User: I'm trying to understand a mixed surface. Greasy leucine, isoleucine and phenylalanine side chains sit beside lysines and exposed backbone, so a binder must bury oil, satisfy polar groups and live with positive charge. The target is an antitoxin Xre/MbcA/ParS-like toxin-binding domain-containing protein from Pseudoalteromonas, and the binder is a nanobody.
Target sequence: MSNSTFQLDFLYIVTNGKLSKYSSPLEEINYVEKGVNTEVLEAISKLLKWELGLVANIIGVKKSSLLRKSTKLLNKKVSENAIEITKLSEFGLNYFGNIDNWNHWLNTPNLNFEGQPPLRVIDKIRGRELIRGVIHRLKYGYTA
Starting binder sequence: EVQLVESGGGLVQAGGSLRLSCVASGIISDNYFMAWYRQPPGNERDWVATIYGDTTFYADSVKGRFTVSRDNAKNTLYLQMNSLEPEDTATYYCWDELRKIWGQGTLVTVSS

Predicted complex (target, then binder):
Amino acid sequence: MSNSTFQLDFLYIVTNGKLSKYSSPLEEINYVEKGVNTEVLEAISKLLKWELGLVANIIGVKKSSLLRKSTKLLNKKVSENAIEITKLSEFGLNYFGNIDNWNHWLNTPNLNFEGQPPLRVIDKIRGRELIRGVIHRLKYGYTA
Amino acid sequence: EVQLVESGGGLVQAGGSLRLSCVASGIISDNYFMAWYRQPPGNERDWVATIYGDTTFYADSVKGRFTVSRDNAKNTLYLQMNSLEPEDTATYYCWDELRKIWGQGTLVTVSS
Repeated sequence: MSNSTFQLDFLYIVTNGKLSKYSSPLEEINYVEKGVNTEVLEAISKLLKWELGLVANIIGVKKSSLLRKSTKLLNKKVSENAIEITKLSEFGLNYFGNIDNWNHWLNTPNLNFEGQPPLRVIDKIRGRELIRGVIHRLKYGYTA
Repeated sequence: EVQLVESGGGLVQAGGSLRLSCVASGIISDNYFMAWYRQPPGNERDWVATIYGDTTFYADSVKGRFTVSRDNAKNTLYLQMNSLEPEDTATYYCWDELRKIWGQGTLVTVSS
């Protein structure tokens, strides 16, 4: 039995089923409007093998906000960034095969990023667009 | 062809425990995701747990009761299910992300 709707889904994992790769744009917007729970950022940290401080820096939230014991809903911009980093990382996983390879590539100086690691720009919309574009060229550049 | 075969399902009373196994005919690795899903009768397949290296993730409905683990030497993925409830009744499936394959499933029935 095959069912494509039940495959690996980073968004589903980190949001504990509240969003998935099949969620509509409006469902995603509604989730972001309510705010991402700080537990989602902890799940991202665990999933990607990133220190929580790195996750906080990339997402645009103070690490001290994540160290509090109480549950907290993050603002819309931070929440949107968390969702987008999760989606980008699944995209990266699909090309690089596993989290360790994704992380290695992110941290390796790269000519497409003016000799800097791709991780340096991952916190910016334009940087994430560049990352996707570079990976896309890597994926399809050998079929031509 | 690599295949996944689940086993260990059966009839159990509420509050009981079962351990499911998923044996792969090929090598499994710490570097790739594997997961358990379940399909309650008449319903769609739901995510239960995922394992990647030593890292595990659980659906809220099973946290604290279920434990996913792996023995790479035996090419086997496990699901230890404790404090079973009638709503845990489902066919349980193993998923191998690297190969994009499902197992055949093993039925768990929890009676009240």

Expert: Number each chain sequentially from its first residue, not by an antibody scheme. Structures and outcomes alike are computed, not measured: every effect reported here rests on how a structure prediction model scores the interface. Whether any design really binds is unknown.

User: The first design carries F33M in the first binding loop and E97N in the third. Does it retain, exceed or fall short of the template's binding?

Expert: It is predicted to exceed it, so both edits carry forward. The binder's Phe33 touches the target's Leu8, Phe10, Leu47, Leu93 and Ile99; Met33 keeps only Leu8, Phe10 and Ile99. Asn97 preserves Glu97's side-chain hydrogen bond to the backbone of Leu8. The gain may come from elsewhere, since the binder's Lys100 now hydrogen-bonds to the target's Asn94. The two edits can't be separated.

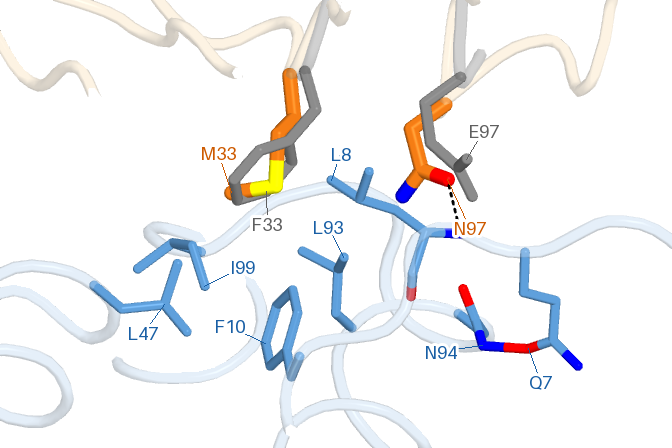
F33M and E97N, with the old side chains in gray, the new ones in orange and the target's Leu8, Phe10, Leu47, Leu93 and Ile99 among the residues in blue. These views use one predicted model apiece and draw its polar contacts as dashes; a bond that most other predictions lack is treated as absent in the text.

User: On that template, M33F returns, joined by L98D and R99N in the third loop. Does the design outperform it?

Expert: No, it is predicted to underperform by a wide margin, and the template stays. Phe33 regains the target's Leu47 and Leu93, but Asp98 has only a marginal contact with Gly97, where Leu98 sat firmly. Residue 99 has no steady contact either way. The binder's Lys100 also loses its hydrogen bond to Asn94, which may contribute, though no single edit can be blamed.

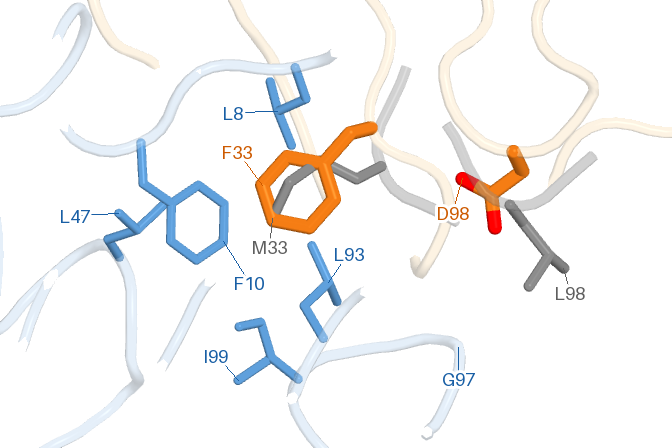
M33F and L98D near the target's Leu8, Phe10, Leu47, Leu93, Gly97 and Ile99.

User: Y52V and F57W in the second loop, plus K100N in the third: good idea or bad idea for binding?

Expert: Bad idea; predicted binding drops sharply. In the template, Tyr52's side chain hydrogen-bonds to the backbone of the target's Lys46 and Leu47, Phe57 covers Ile13, Ala43, Lys46 and Leu47, and Lys100 bonds to Asn94. With all three replaced, the model can't place the binder reliably. Valine has no polar group to replace Tyr52's hydrogen bonds, a likely part of the problem.

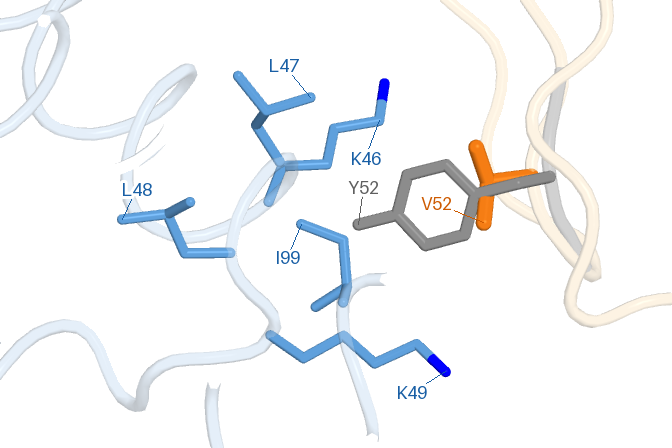
Y52V laid onto the earlier pose, beside the target's Lys46, Leu47, Leu48, Lys49 and Ile99.

User: Same template, now with T55D, K100L and I101V. Does the design retain, exceed or fall short of its binding?

Expert: It is predicted to fall far short. Thr55 rests against the target's Lys46, Lys100 hydrogen-bonds to Asn94, and Ile101 has no steady contact. No trustworthy pose survives the edits. Leucine can't make Lys100's hydrogen bond, which may matter, but the three edits arrive together.

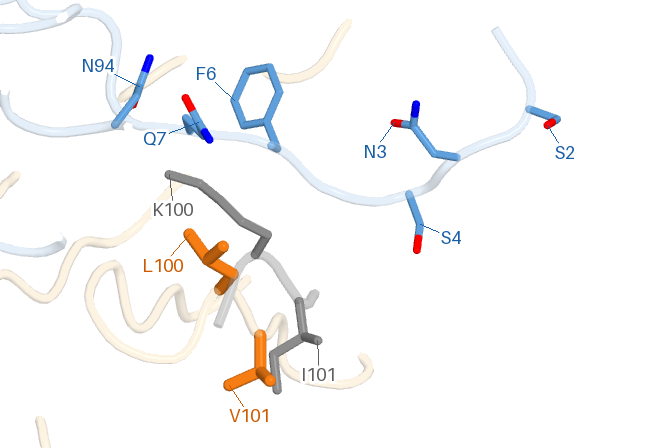
K100L and I101V, with the target's Ser2, Asn3, Ser4, Phe6, Gln7 and Asn94.

User: Does a design with F57W, Y58L and W95Y outperform the template?

Expert: No, the prediction is a large loss. Phe57 lies over the target's Ile13, Ala43, Lys46 and Leu47, Trp95 in the third loop covers Phe6 and Leu8, and Tyr58 only grazes Asn16. The model finds no dependable placement for the new trio. Tryptophan may be too bulky where Phe57 fits, though the other edits could share the blame.

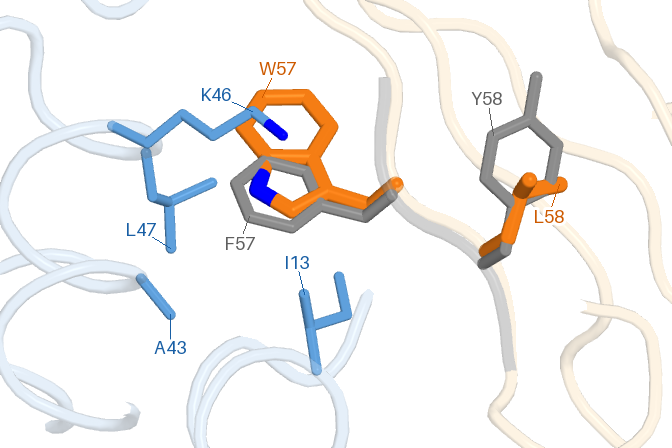
F57W and Y58L laid onto the earlier pose, near the target's Ile13, Ala43, Lys46 and Leu47.

User: Y52D alone: good idea or bad idea?

Expert: Bad idea; binding is predicted to fall steeply, and this time one edit is responsible. Tyr52 touches the target's Leu47, Lys49 and Ile99 and hydrogen-bonds to the backbone of Lys46 and Leu47. With Asp52, the pose is no longer credible. Aspartate is probably too short to span those contacts.

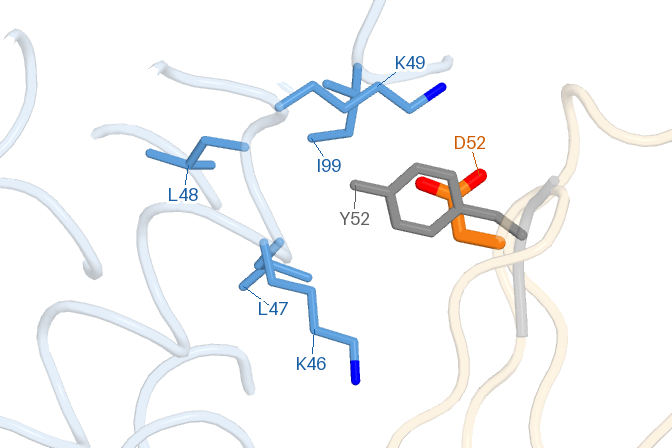
Y52D beside the target's Lys46, Leu47, Leu48, Lys49 and Ile99.

User: And T55E alone, which puts a negative charge near a lysine? Does it retain, exceed or fall short of the template's binding?

Expert: It falls far short, by prediction. Thr55 rests on the target's Lys46, and glutamate's opposite charge should suit that neighbor, yet the model loses confidence in the whole pose. The contacts don't explain why.

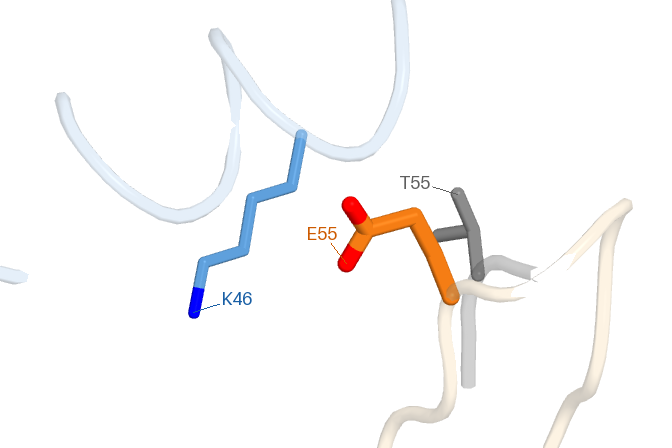
T55E beside the target's Lys46.

User: Does the design with T50H, Y52F and T56I, all in the second loop, outperform the template?

Expert: No, it is expected to do much worse. Thr50 makes slight contact with the target's Leu8 and Ile13, Tyr52 makes its two hydrogen bonds, and Thr56 bonds to Lys46 through its own backbone. The edited loop has no reliable pose. Phe52 keeps the ring but lacks the hydroxyl needed for hydrogen bonding, a plausible contributor among three edits.

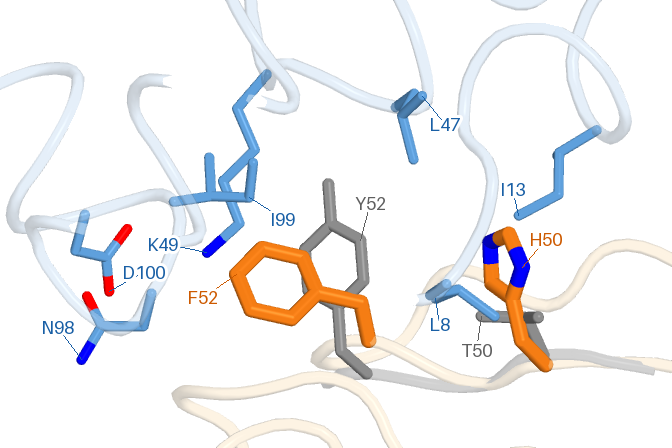
Y52F and T50H laid onto the earlier pose, with the target's Leu8, Ile13, Leu47, Lys49, Asn98, Ile99 and Asp100.

User: T55E again, now with Y32N in the first loop: good idea or bad idea?

Expert: Bad idea, though the predicted drop is less severe. The pose holds: Glu55 rests on the target's Lys46, as Thr55 did, and residue 32 has no steady contact before or after. The binder's Asp60 gains a salt bridge with Lys18, but Tyr52 loses its hydrogen bond to the backbone of Lys46. That loss may outweigh the gain.

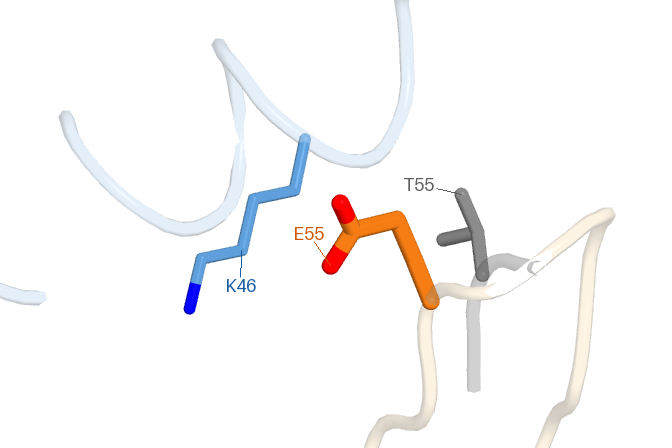
T55E beside the target's Lys46.

User: The template still has Tyr52, Thr55 and Tyr32, then. With Y52W, F57I and Y58F, does it retain, exceed or fall short of that binding?

Expert: It is predicted to fall far short. Trp52 touches the target's Lys46, Leu47 and Lys49 but makes no hydrogen bond and misses Ile99. Ile57 keeps Ile13, Lys46 and Leu47 but loses Ala43, while Phe58 has no steady contact. The missing hydrogen bonds at 52 are a likely cost, though the edits aren't isolated.

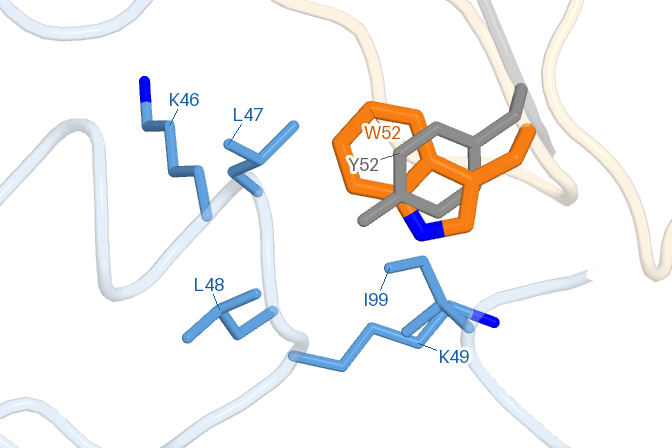
Y52W beside the target's Lys46, Leu47, Leu48, Lys49 and Ile99.

User: Now Y52R, T55E and L98D together. Does this design outperform the template?

Expert: Yes, it is predicted to outperform, and all three edits join the template. Arg52's side chain keeps the hydrogen bonds to the backbone of the target's Lys46 and Leu47, despite sitting near the like-charged Lys49. Glu55 rests on Lys46, and Asp98 only brushes Gly97 and Asn98. Elsewhere, the binder's Asn31 gains a hydrogen bond to Asp100, and Met33 reaches Leu47 and Leu93. Arginine's length and polarity probably help, but credit belongs to the set.

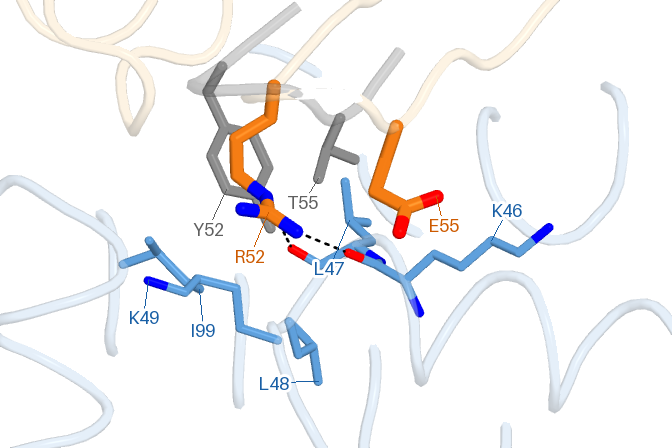
Y52R and T55E beside the target's Lys46, Leu47, Leu48, Lys49 and Ile99.

User: On this new template, E55D, N97R and K100S: good idea or bad idea?

Expert: Bad idea; a large drop is predicted. Glu55 rests on the target's Lys46, Asn97's side chain hydrogen-bonds to the backbone of Leu8, and Lys100 now makes only faint contact with Phe6 and Gln7. The edited binder has no dependable pose. Arginine may be too large for Asn97's place, but the trio can't be untangled.

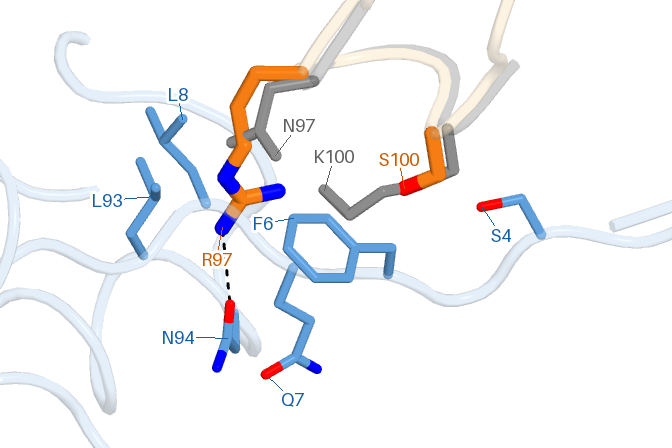
N97R and K100S near the target's Ser4, Phe6, Gln7, Leu8, Leu93 and Asn94.

User: F57P by itself. Does it retain, exceed or fall short of the template's binding?

Expert: Far short, according to the model. Phe57 covers the target's Ile13, Ala43, Lys46 and Leu47. With Pro57 the binder shifts to a different pose, where residue 57 meets Gly115 and Gln116 instead. Proline lacks the broad aromatic ring that fills the original patch, which probably weakens the hold there.

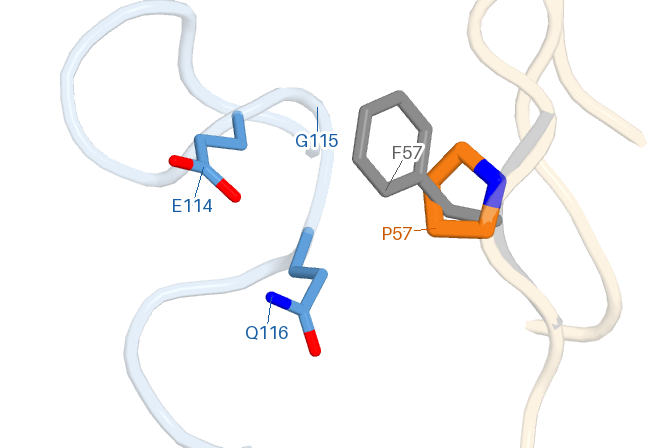
F57P with the old binder laid onto the new pose, near the target's Glu114, Gly115 and Gln116.

User: Does R52D, again a single edit, outperform the template?

Expert: No, it is predicted to underperform badly. Arg52 hydrogen-bonds to the backbone of the target's Lys46 and Leu47 and lies against Lys49. Asp52 would remove the like charge near Lys49, yet the pose becomes unreliable. As with the tyrosine template, aspartate is probably too short.

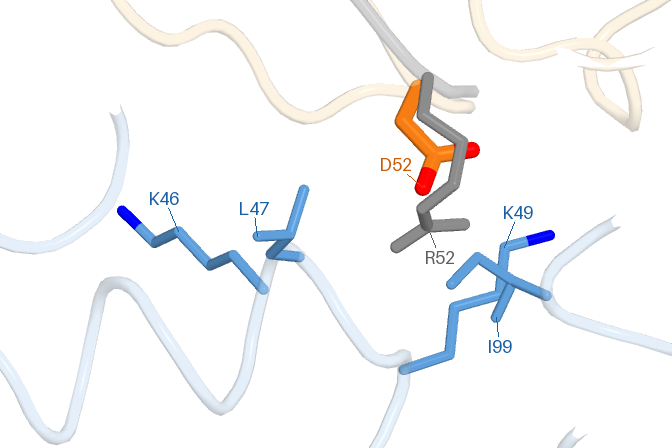
R52D beside the target's Lys46, Leu47, Lys49 and Ile99.

User: What about N31Y, R52Y and Y58N: good idea or bad idea?

Expert: Bad idea, with a large predicted loss. Asn31 hydrogen-bonds to the target's Asp100, Arg52 holds the backbone of Lys46 and Leu47, and Tyr58 only skims Asn16. The new combination gives no convincing pose. Tyrosine's bulk at 31 may disturb a spot that suits small, polar asparagine, but the edits come as a group.

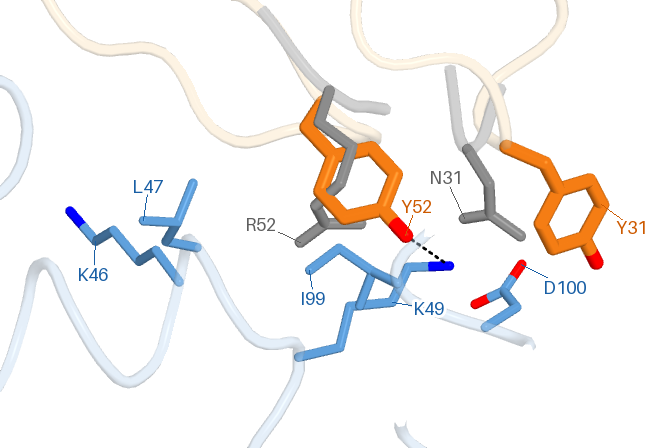
R52Y and N31Y beside the target's Lys46, Leu47, Lys49, Ile99 and Asp100.

User: M33S and N97L next. Does the design retain, exceed or fall short of the template's binding?

Expert: It is predicted to fall far short. Met33 nestles among the target's Leu8, Phe10, Leu47, Leu93 and Ile99, while Asn97 bonds to Leu8's backbone. Neither role can be confirmed in the variant, whose pose is uncertain. The likely trouble is polarity in the wrong places: small, polar serine meets the greasy cluster, and leucine can't hydrogen-bond.

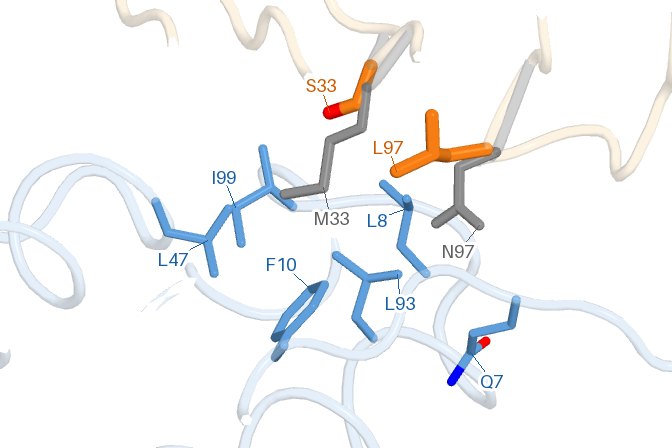
M33S and N97L laid onto the earlier pose, with the target's Gln7, Leu8, Phe10, Leu47, Leu93 and Ile99.

User: Y32N returns, this time alone on the Arg52 and Glu55 template. Does it outperform?

Expert: Yes, a gain is predicted, and Y32N carries forward. Neither Tyr32 nor Asn32 has a steady target contact, so any benefit must be indirect. Nearby, the binder's Asn31 gains contact with the target's Lys49, and Arg52 no longer sits in like-charge proximity to that lysine. Less repulsion may help.

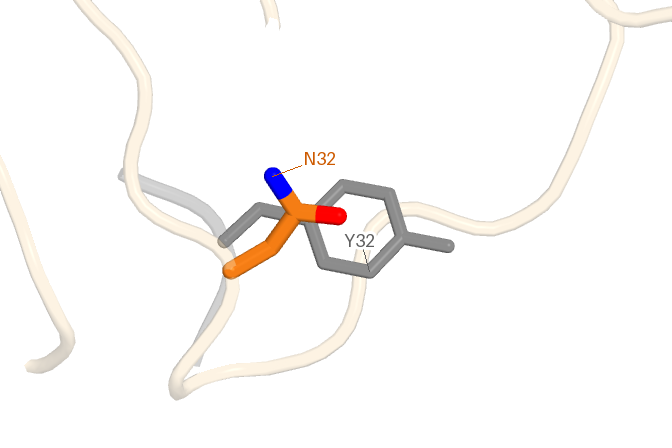
Y32N, with no target residue close enough to be drawn.

User: And R52Y with N97E on that updated template: good idea or bad idea?

Expert: Bad idea; predicted binding drops heavily. Tyr52 touches the target's Lys49 and Ile99 but lacks Arg52's hydrogen bonds to the backbone of Lys46 and Leu47. Glu97 keeps the bond to Leu8's backbone and adds contact with Gln7. Asp60 also gains a salt bridge with Lys18. The lost bonds at 52 probably cost more, although the edits are paired.

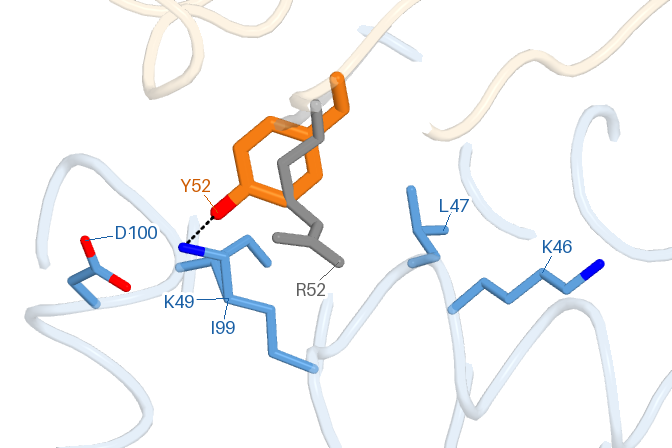
R52Y beside the target's Lys46, Leu47, Lys49, Ile99 and Asp100.

User: Which design finishes best?

Expert: The one with F33M, E97N, Y52R, T55E, L98D and Y32N, predicted to be far better than the start.
Final binder sequence: EVQLVESGGGLVQAGGSLRLSCVASGIISDNNMMAWYRQPPGNERDWVATIRGDETFYADSVKGRFTVSRDNAKNTLYLQMNSLEPEDTATYYCWDNDRKIWGQGTLVTVSS

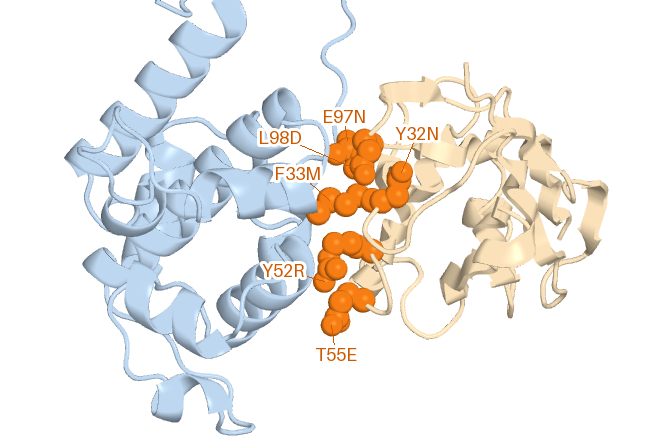
The whole final complex, with the target in pale blue, the binder in pale orange and the side chains that differ from the start as orange spheres.

User: So what does this target want from a binder?

Expert: The predictions favor a greasy core with precise polar contacts around it. At 33, use a flexible, oily side chain: methionine sits among the target's Leu8, Phe10, Leu47, Leu93 and Ile99. At 57, keep phenylalanine over Ile13, Ala43, Lys46 and Leu47. Proline alone fares badly there; tryptophan and isoleucine also do, but only alongside other edits. Trp95 covers Phe6, Gln7 and Leu8, and Trp47 covers Tyr12 and Ile13.

At 52, favor a long side chain that hydrogen-bonds to the backbone of Lys46 and Leu47. Arginine does this in the best design, and tyrosine does it in the earlier template. Avoid aspartate, which fails alone on both. At 97, asparagine bonds to Leu8's backbone; arginine and leucine look poor, but were tested only in combinations. At 31, small, polar asparagine meets Lys49 and Asp100.

Treat charge with care. Glu55 suits Lys46 in the best design, yet T55E alone scores far worse on the Tyr52 template, so its value seems to depend on context. Asn32 shows the same caution: it helps without touching the target. Judge an edit by the whole predicted interface, not by its nearest contact.